Target, an HTH arsR-type domain-containing protein: MDELTEVAVAVADPVRREILVMLRHAPLTAGEIAARFTISRPAVSRHLRVLRESGLVRDEQVGRHRRYSLVRSRLGELAAWLTQFDERRPDWATRLAALDTEVHRTRRDRGRAEPADTAHHSREDTA

Starting design, an 83-residue minibinder: SEERFPDAFADFLRLLAEPGLDRLYRRYLDLAKEAGNPYERMLIARSAYRAATRLPGVDIPRLRAAFERVEREFERAVSGEDQ

Predicted starting complex, target first:
Amino acid sequence: MDELTEVAVAVADPVRREILVMLRHAPLTAGEIAARFTISRPAVSRHLRVLRESGLVRDEQVGRHRRYSLVRSRLGELAAWLTQFDERRPDWATRLAALDTEVHRTRRDRGRAEPADTAHHSREDTA
Amino acid sequence: SEERFPDAFADFLRLLAEPGLDRLYRRYLDLAKEAGNPYERMLIARSAYRAATRLPGVDIPRLRAAFERVEREFERAVSGEDQ
């Protein structure tokens, strides 16, 4: 399963989305997270495991407590992918793909036909 | 007034202005001027990095170091820890 799919699966669950929102301001312990829900502590722990395995959340030992924090760069990958669907923003996926192709293509050979035998080497200028 | 790209992003774009990469520079600079947020700048930089690494004669370690600085700058910008 690719990284984008892992993130998408992780955020599909409403409880996990709420946990991510809670984490946007500061790291929290599992107890602090669980206190905001009516579901069991083991169920919250399972959600945190899914978030950690997807890369959206990391945990670290801070003193005697394990704190969970948001991995914003992982969300950034999803956000970047989503920008291609916003009609008010440039269609970055199309523009960047076209530019990558243009940079690596022998563009000027295209319109000159094949008067010379150009056995598969790169571009030729028609100057 | 003055073009105000984040420092690492600006440095990365200037690297593309060097001989051998300069066609990339004008094209990616034009796109960069349309970017409205850190996510769009990161998309542009990643595309430019990939395009540049495929050209002959590129100093890959230097380009990679510049791109990695852009990644760190992006992380700071979206985490709210920017100074």

The site on the target is mostly helical. One stretch runs from Arg72 to Thr83, with Glu3 nearby. A loop carrying Arg89 and Pro90 leads to a second stretch, where the hydrophobic Trp92, Leu96, Leu99 and Val103 lie among the charged Arg95, Asp100, Glu102, Arg107 and Arg110.

All structures and binding effects here are predicted by computation, not measured in a laboratory. Each mutant is made from, and compared with, the best design so far, called the parent. The first parent is the starting design, which cannot be placed reliably on the target.

## Mutant 1

With R23A + I44V + A52V + R54E, predicted binding holds about steady. The swaps remove positive charge from binder helices 2 and 3 and resize two hydrophobic side chains in helix 3. Neither design docks convincingly, so the result says little about these positions, and the parent stays.

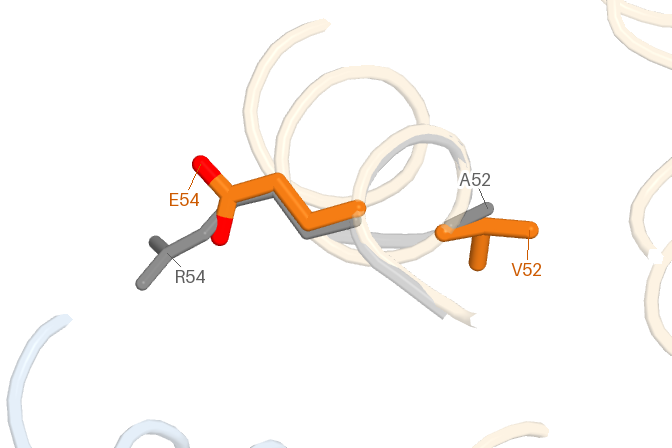
R54E and A52V, with the parent laid onto the mutant's pose, old side chains gray and new ones orange; target residues, blue in close-ups, are too distant to appear. In every panel, a dashed line is a polar contact in that particular model; only those that persist from model to model count as bonds in the text.

## Mutant 2

Of the parent and Y28W + A35Y, the better predicted binder is the parent. Both swaps add aromatic bulk, one in binder helix 2 and one in the following loop. Without a dependable placement for either design, contacts cannot explain the decline.

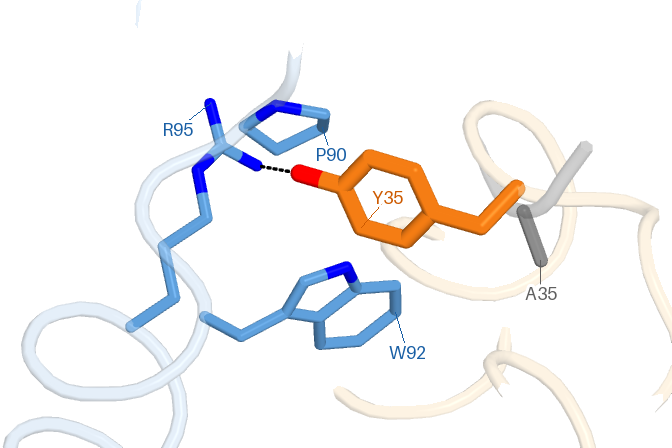
A35Y with target Pro90, Trp92 and Arg95, the parent laid onto the mutant's pose.

## Mutant 3

For modelled binding, L24F + A35H is harmful. Rings replace aliphatic side chains in binder helix 2 and the next loop, and the binding mode remains uncertain. Both mutants that enlarge binder Ala35 fare worse, hinting that a small residue suits it, though each carries a second swap.

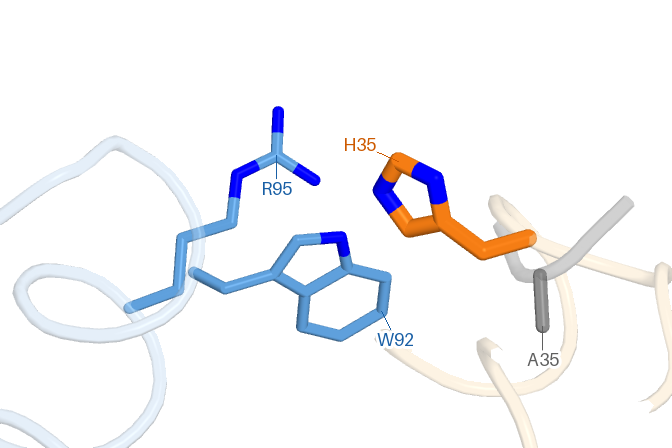
A35H with target Trp92 and Arg95, the parent laid onto the mutant's pose.

## Mutant 4

With Y28W + S79V, computed binding stays about level. A larger ring in binder helix 2 and a nonpolar side chain in helix 4 still yield no clear pose, and neither is kept. The shared Y28W suggests, without proving, that A35Y is the liability in mutant 2.

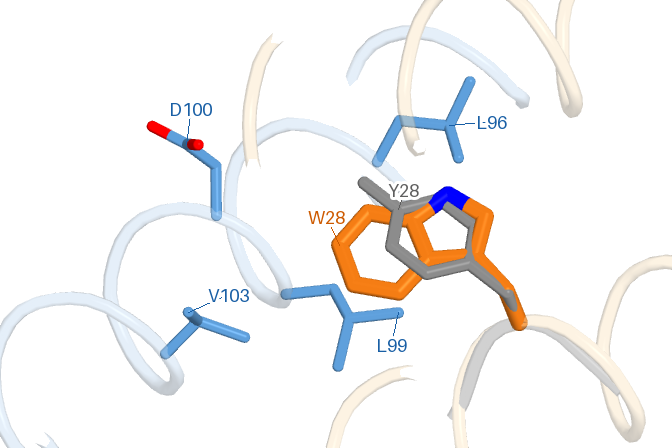
Y28W with target Leu96, Leu99, Asp100 and Val103, the parent laid onto the mutant's pose.

## Mutant 5

Between the parent and E40A, the prediction favors the parent. This lone swap strips a carboxylate from binder helix 3, so the glutamate appears useful, although neither complex is certain enough to show why.

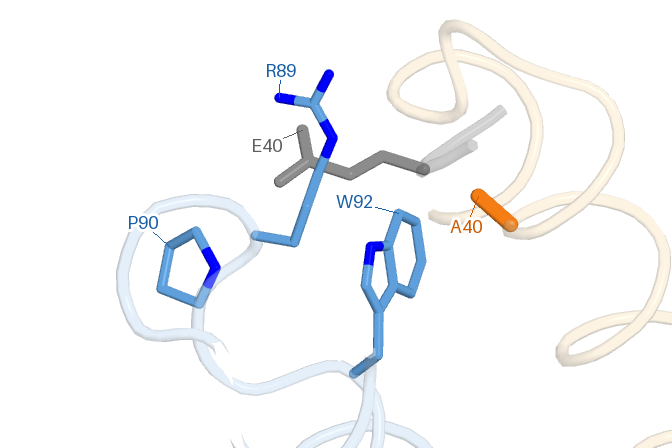
E40A with target Arg89, Pro90 and Trp92.

## Mutant 6

For predicted binding, L31Y is beneficial, and the mutant becomes the parent. The binder now takes a well-defined position, with Tyr31 of its helix 2 resting against target Trp92, Arg95, Leu96 and Leu99. A broad aromatic ring probably covers this largely hydrophobic patch better than leucine can.

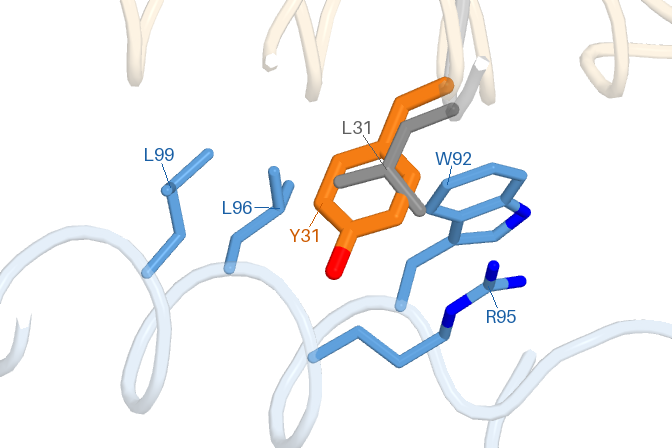
L31Y with target Trp92, Arg95, Leu96 and Leu99.

## Mutant 7

With Y39W + A51L, modelled binding rises, and both helix 3 swaps are carried forward. Binder Tyr39 touches target Ala79, whereas the larger tryptophan reaches target Arg72 and Leu75. Binder Ala51 only grazes target Asp100, while leucine lies against both it and Leu99.

Binder Leu43 also gains contact with target Gly76. The added packing seems to outweigh a new approach of like charges, binder Arg46 and target Arg74, but neither swap can be credited alone.

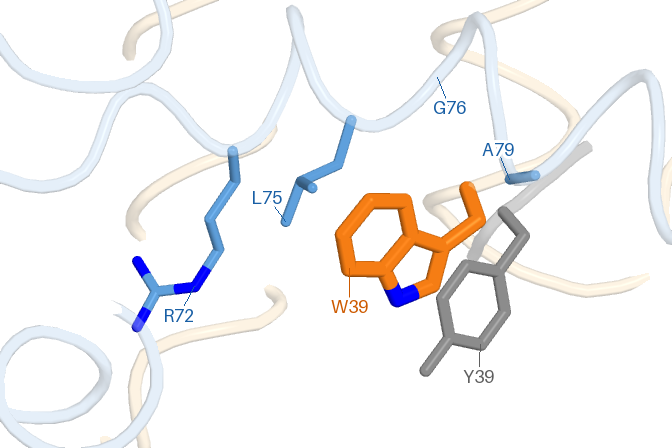
Y39W with target Arg72, Leu75, Gly76 and Ala79.

## Mutant 8

Of the parent and Y28L + E40A, the parent is by far the better predicted binder. In the parent, binder Tyr28 contacts target Leu99, while binder Glu40 forms a salt bridge with target Arg89 and both touches and hydrogen-bonds to target Trp92. The mutant no longer docks reliably. Alanine can make neither polar interaction, which fits the decline in mutant 5, though losing the ring at position 28 may add to the damage.

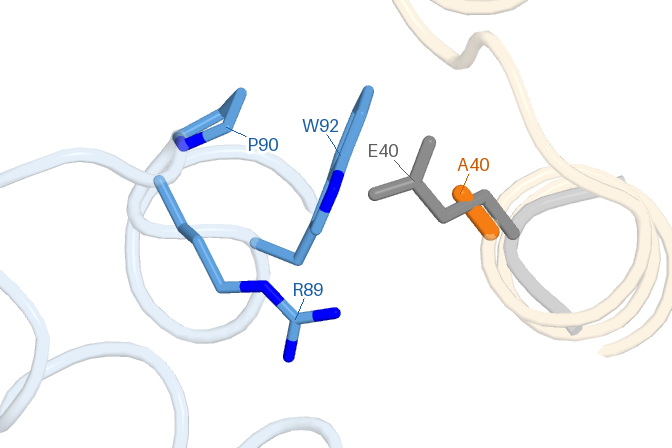
E40A with target Arg89, Pro90 and Trp92.

## Mutant 9

For computed binding, D22Q is of little consequence. Neither aspartate nor glutamine at this helix 2 position makes a lasting target contact. Elsewhere, binder Arg50 gains a salt bridge with target Glu77 and binder Leu51 meets target Val103, but the parent is not displaced.

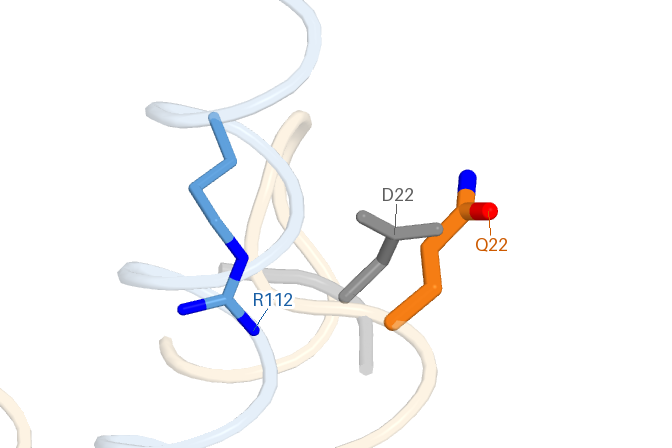
D22Q with target Arg112.

## Mutant 10

With R23N + E34Q, predicted binding holds about steady, and the parent stays. Binder position 23 has no persistent target partner in either form. Further along helix 2, Gln34 keeps the contact with target Trp92 and a backbone hydrogen bond to target Arg89, while the salt bridge to target Arg95 becomes a hydrogen bond. Binder Leu51 again picks up target Val103. A neutral polar residue apparently suffices at position 34.

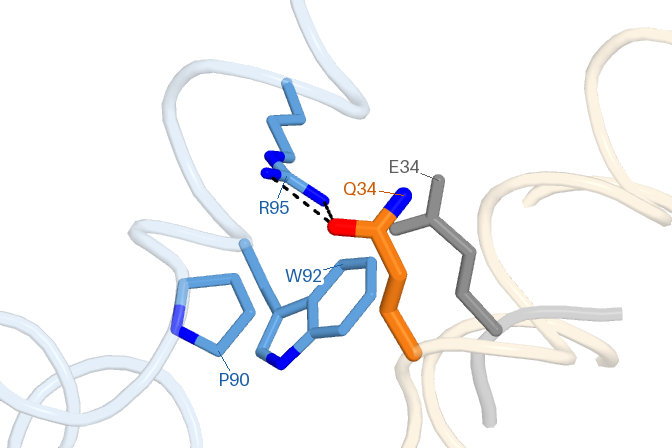
E34Q with target Pro90, Trp92 and Arg95.

## Mutant 11

Between the parent and R27F + F74Q, the parent is expected to bind far better. Its Arg27, in helix 2, lies on target Leu99 and forms a salt bridge with target Glu102. Its Phe74, in helix 4, covers target Arg72 and Ser73. The mutant has no settled pose, which could reflect the lost charge pair, the lost aromatic packing or both.

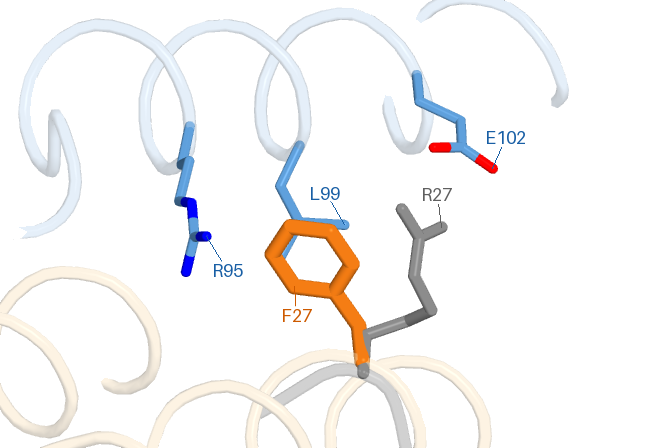
R27F with target Arg95, Leu99 and Glu102, the mutant laid onto the parent's pose.

## Mutant 12

For modelled binding, L43H + E75D is beneficial, and both swaps are kept. In binder helix 3, Leu43 touches target Gly76 and Ala80, whereas histidine touches Ala80, Trp92 and Leu96, spanning both stretches of the site. In helix 4, the shorter Asp75 keeps the salt bridge to target Arg72 but gives up glutamate's packing and its hydrogen bond to that residue's backbone.

Binder Glu34 and Trp39 gain contacts with target Pro90 and Ala79, respectively, and binder Arg50 pairs with target Glu77, while binder Leu51 leaves target Leu99. The benefit may come from either swap or from this wider adjustment.

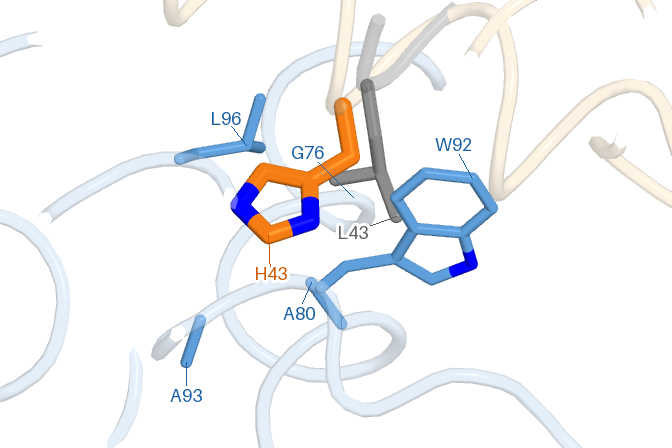
L43H with target Gly76, Ala80, Trp92, Ala93 and Leu96.

## Mutant 13

With R23E + Y31Q + R54E + P56A, predicted binding drops sharply, and the binder loses its defined placement. The parent's Arg23 has no steady partner, but its Tyr31 covers the patch around target Trp92, its Arg54 forms a salt bridge with target Asp100, and its loop residue Pro56 rests on target Arg107. Removing the ring and setting an acid opposite an acid are both plausible causes, which this mutant cannot separate.

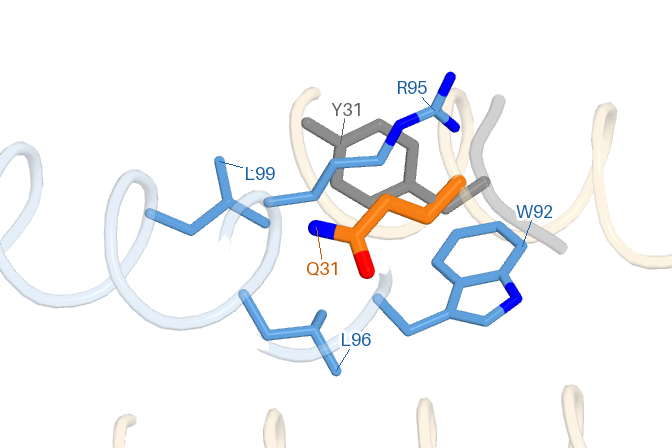
Y31Q with target Trp92, Arg95, Leu96 and Leu99, the mutant laid onto the parent's pose.

## Mutant 14

Of the parent and Y31Q + S47T, the better computed binder is the parent, by a wide margin. The pose again becomes uncertain. Polar glutamine is probably a poor substitute for binder Tyr31 against target Trp92, Leu96 and Leu99, and the earlier leucine also lacks a ring. However, Ser47 in binder helix 3 touches target Leu96, so threonine's extra methyl group could contribute by crowding it.

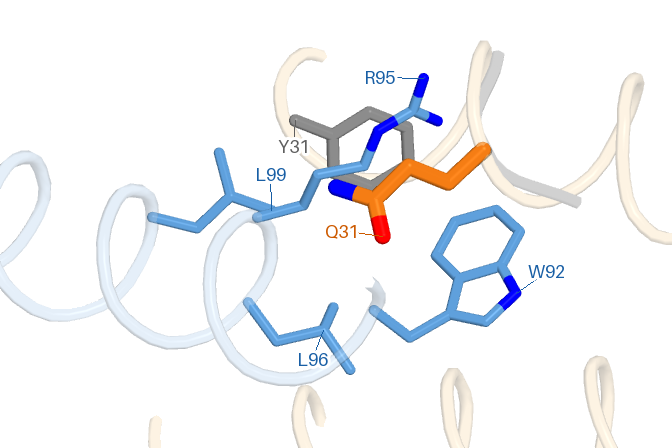
Y31Q with target Trp92, Arg95, Leu96 and Leu99, the mutant overlaid on the parent's pose.

## Mutant 15

For predicted binding, M42L is beneficial, giving a new parent. Both side chains at this helix 3 position sit against target Ser73. Elsewhere, binder Glu34 loses target Pro90, and binder Arg23 nears the like-charged target Arg110. These contacts do not explain the gain, though the less flexible leucine may cost less to hold in place.

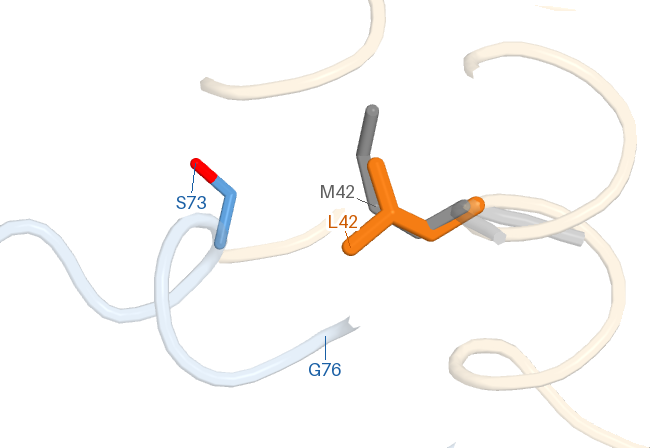
M42L with target Ser73 and Gly76.

## Mutant 16

With L63V, modelled binding is about unchanged, and the swap is not kept. Neither side chain at this helix 4 position consistently reaches the target, and the binder seems to tolerate the smaller one.

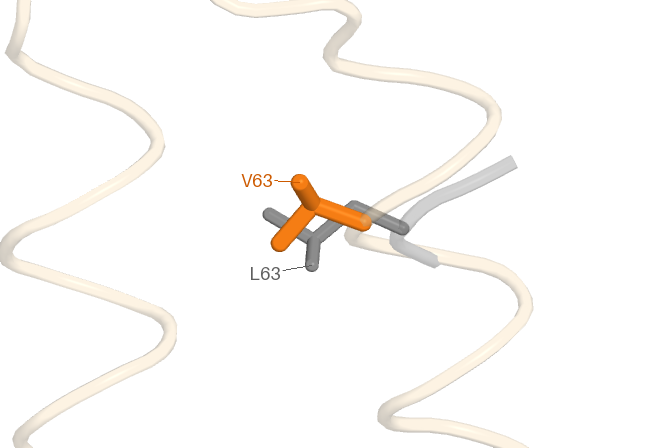
L63V, with no target residue near enough to draw.

## Mutant 17

Between the parent and R46H + S79W, the prediction strongly favors the parent. In binder helix 3, Arg46 hydrogen-bonds to the backbone of target Ser73 and lies along target Glu77. Histidine touches both but hydrogen-bonds to Glu77 instead. In helix 4, Ser79 merely brushes target Arg72, whereas tryptophan reaches target Arg24 and Leu70.

Although binder Leu42 gains target Arg72, binder Glu71 and Phe74 both lose their hold on target Ser73. Disruption around that serine, from either swap, probably outweighs the new contacts.

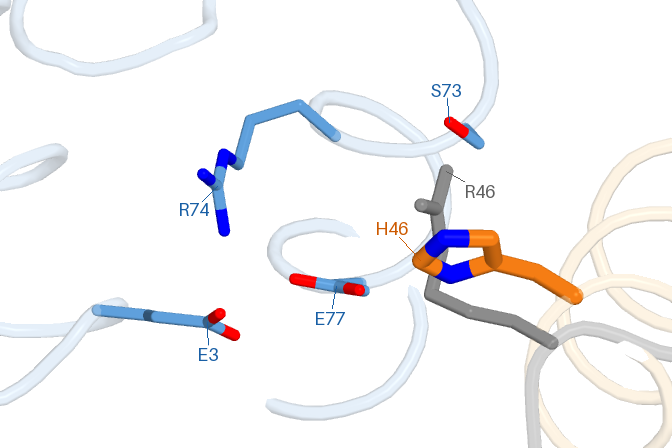
R46H with target Glu3, Ser73, Arg74 and Glu77.

## Mutant 18

For computed binding, L24K + E34K + L51M + R54N is very harmful, leaving no trustworthy pose. The parent's Leu24 and Leu51 both contact target Val103, and its Glu34 and Arg54 form salt bridges with target Arg95 and Asp100, respectively. The swaps put a charge at a hydrophobic contact, set lysine opposite arginine and remove both bridges. Any of these may matter, although mutant 10 suggests that simply neutralizing position 34 is tolerated.

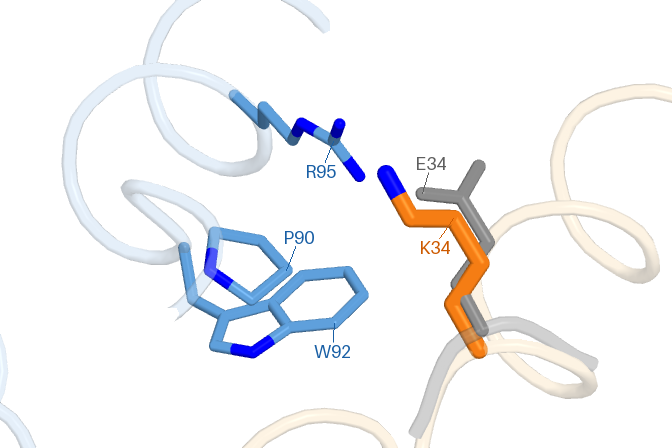
E34K with target Pro90, Trp92 and Arg95, the mutant laid onto the parent's pose.

## Mutant 19

With P6F + P19K + E73A + S79T, predicted binding rises, and all four swaps are kept. In binder helix 1, Lys19 makes a backbone hydrogen bond to target Arg110, where proline has no stable contact. Binder positions 6 and 73 stay out of steady contact, and Thr79, like serine, only skims target Arg72.

Binder Leu24 gains target Leu99, binder His43 gives up target Trp92 but hydrogen-bonds to target Glu77, and binder Arg50 settles against that glutamate. Binder Arg23 no longer sits close to target Arg110. Replacing two prolines may let helix 1 adjust, but no single swap is isolated.

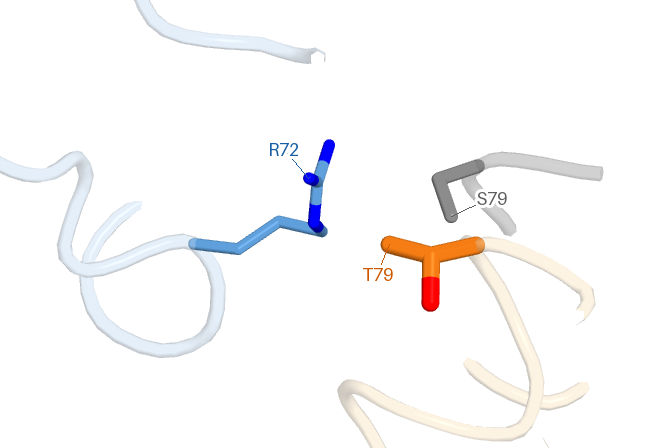
S79T with target Arg72.

## The final design and what the target favors

Mutant 19 is the best design overall and is predicted to bind far better than the start, with a confidently modelled interface. It carries P6F + P19K + L31Y + Y39W + M42L + L43H + A51L + E73A + E75D + S79T.

Final sequence: SEERFFDAFADFLRLLAEKGLDRLYRRYLDYAKEAGNPWERLHIARSAYRLATRLPGVDIPRLRAAFERVERAFDRAVTGEDQ

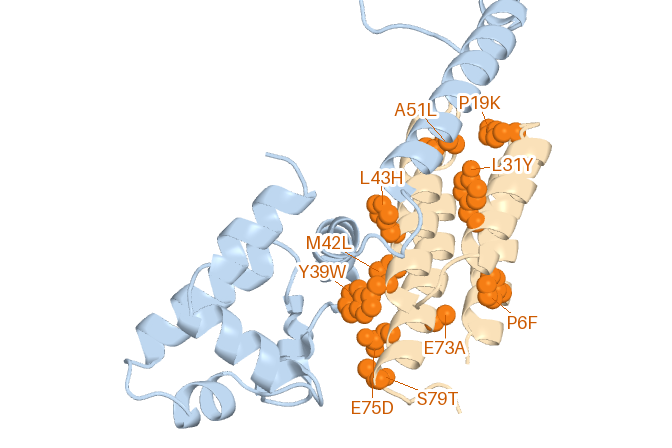
The final complex, with the target pale blue, the binder pale orange and side chains that differ from the start as orange spheres.

The predictions favor a binder that covers the target's hydrophobic strip of Trp92, Leu96, Leu99 and Val103. Tyrosine at binder position 31 has the clearest support, with Leu24, Tyr28, Ile44 and Leu51 extending the nonpolar cover. Against target Arg72 to Ala80, they favor leucine at binder position 42, also tested alone, alongside the rings of Trp39, His43 and Phe74, whose support comes from combined swaps.

Around this core, the favored charges complement the target's. Binder Glu40 pairs with target Arg89, binder Asp75 with target Arg72, and binder Glu34 with target Arg95, where glutamine also appears adequate. Binder arginines at 27, 46, 50 and 54 meet the target's acidic Glu102, Glu3, Glu77 and Asp100.

The predictions disfavor alanine at binder position 40. With less certainty about individual swaps, they also disfavor removing the binder's rings at 28, 31 or 74, putting a charge at 24, reversing the charges at 34 or 54, replacing the arginines at 27 or 46, and adding bulk at 35 or a tryptophan at 79.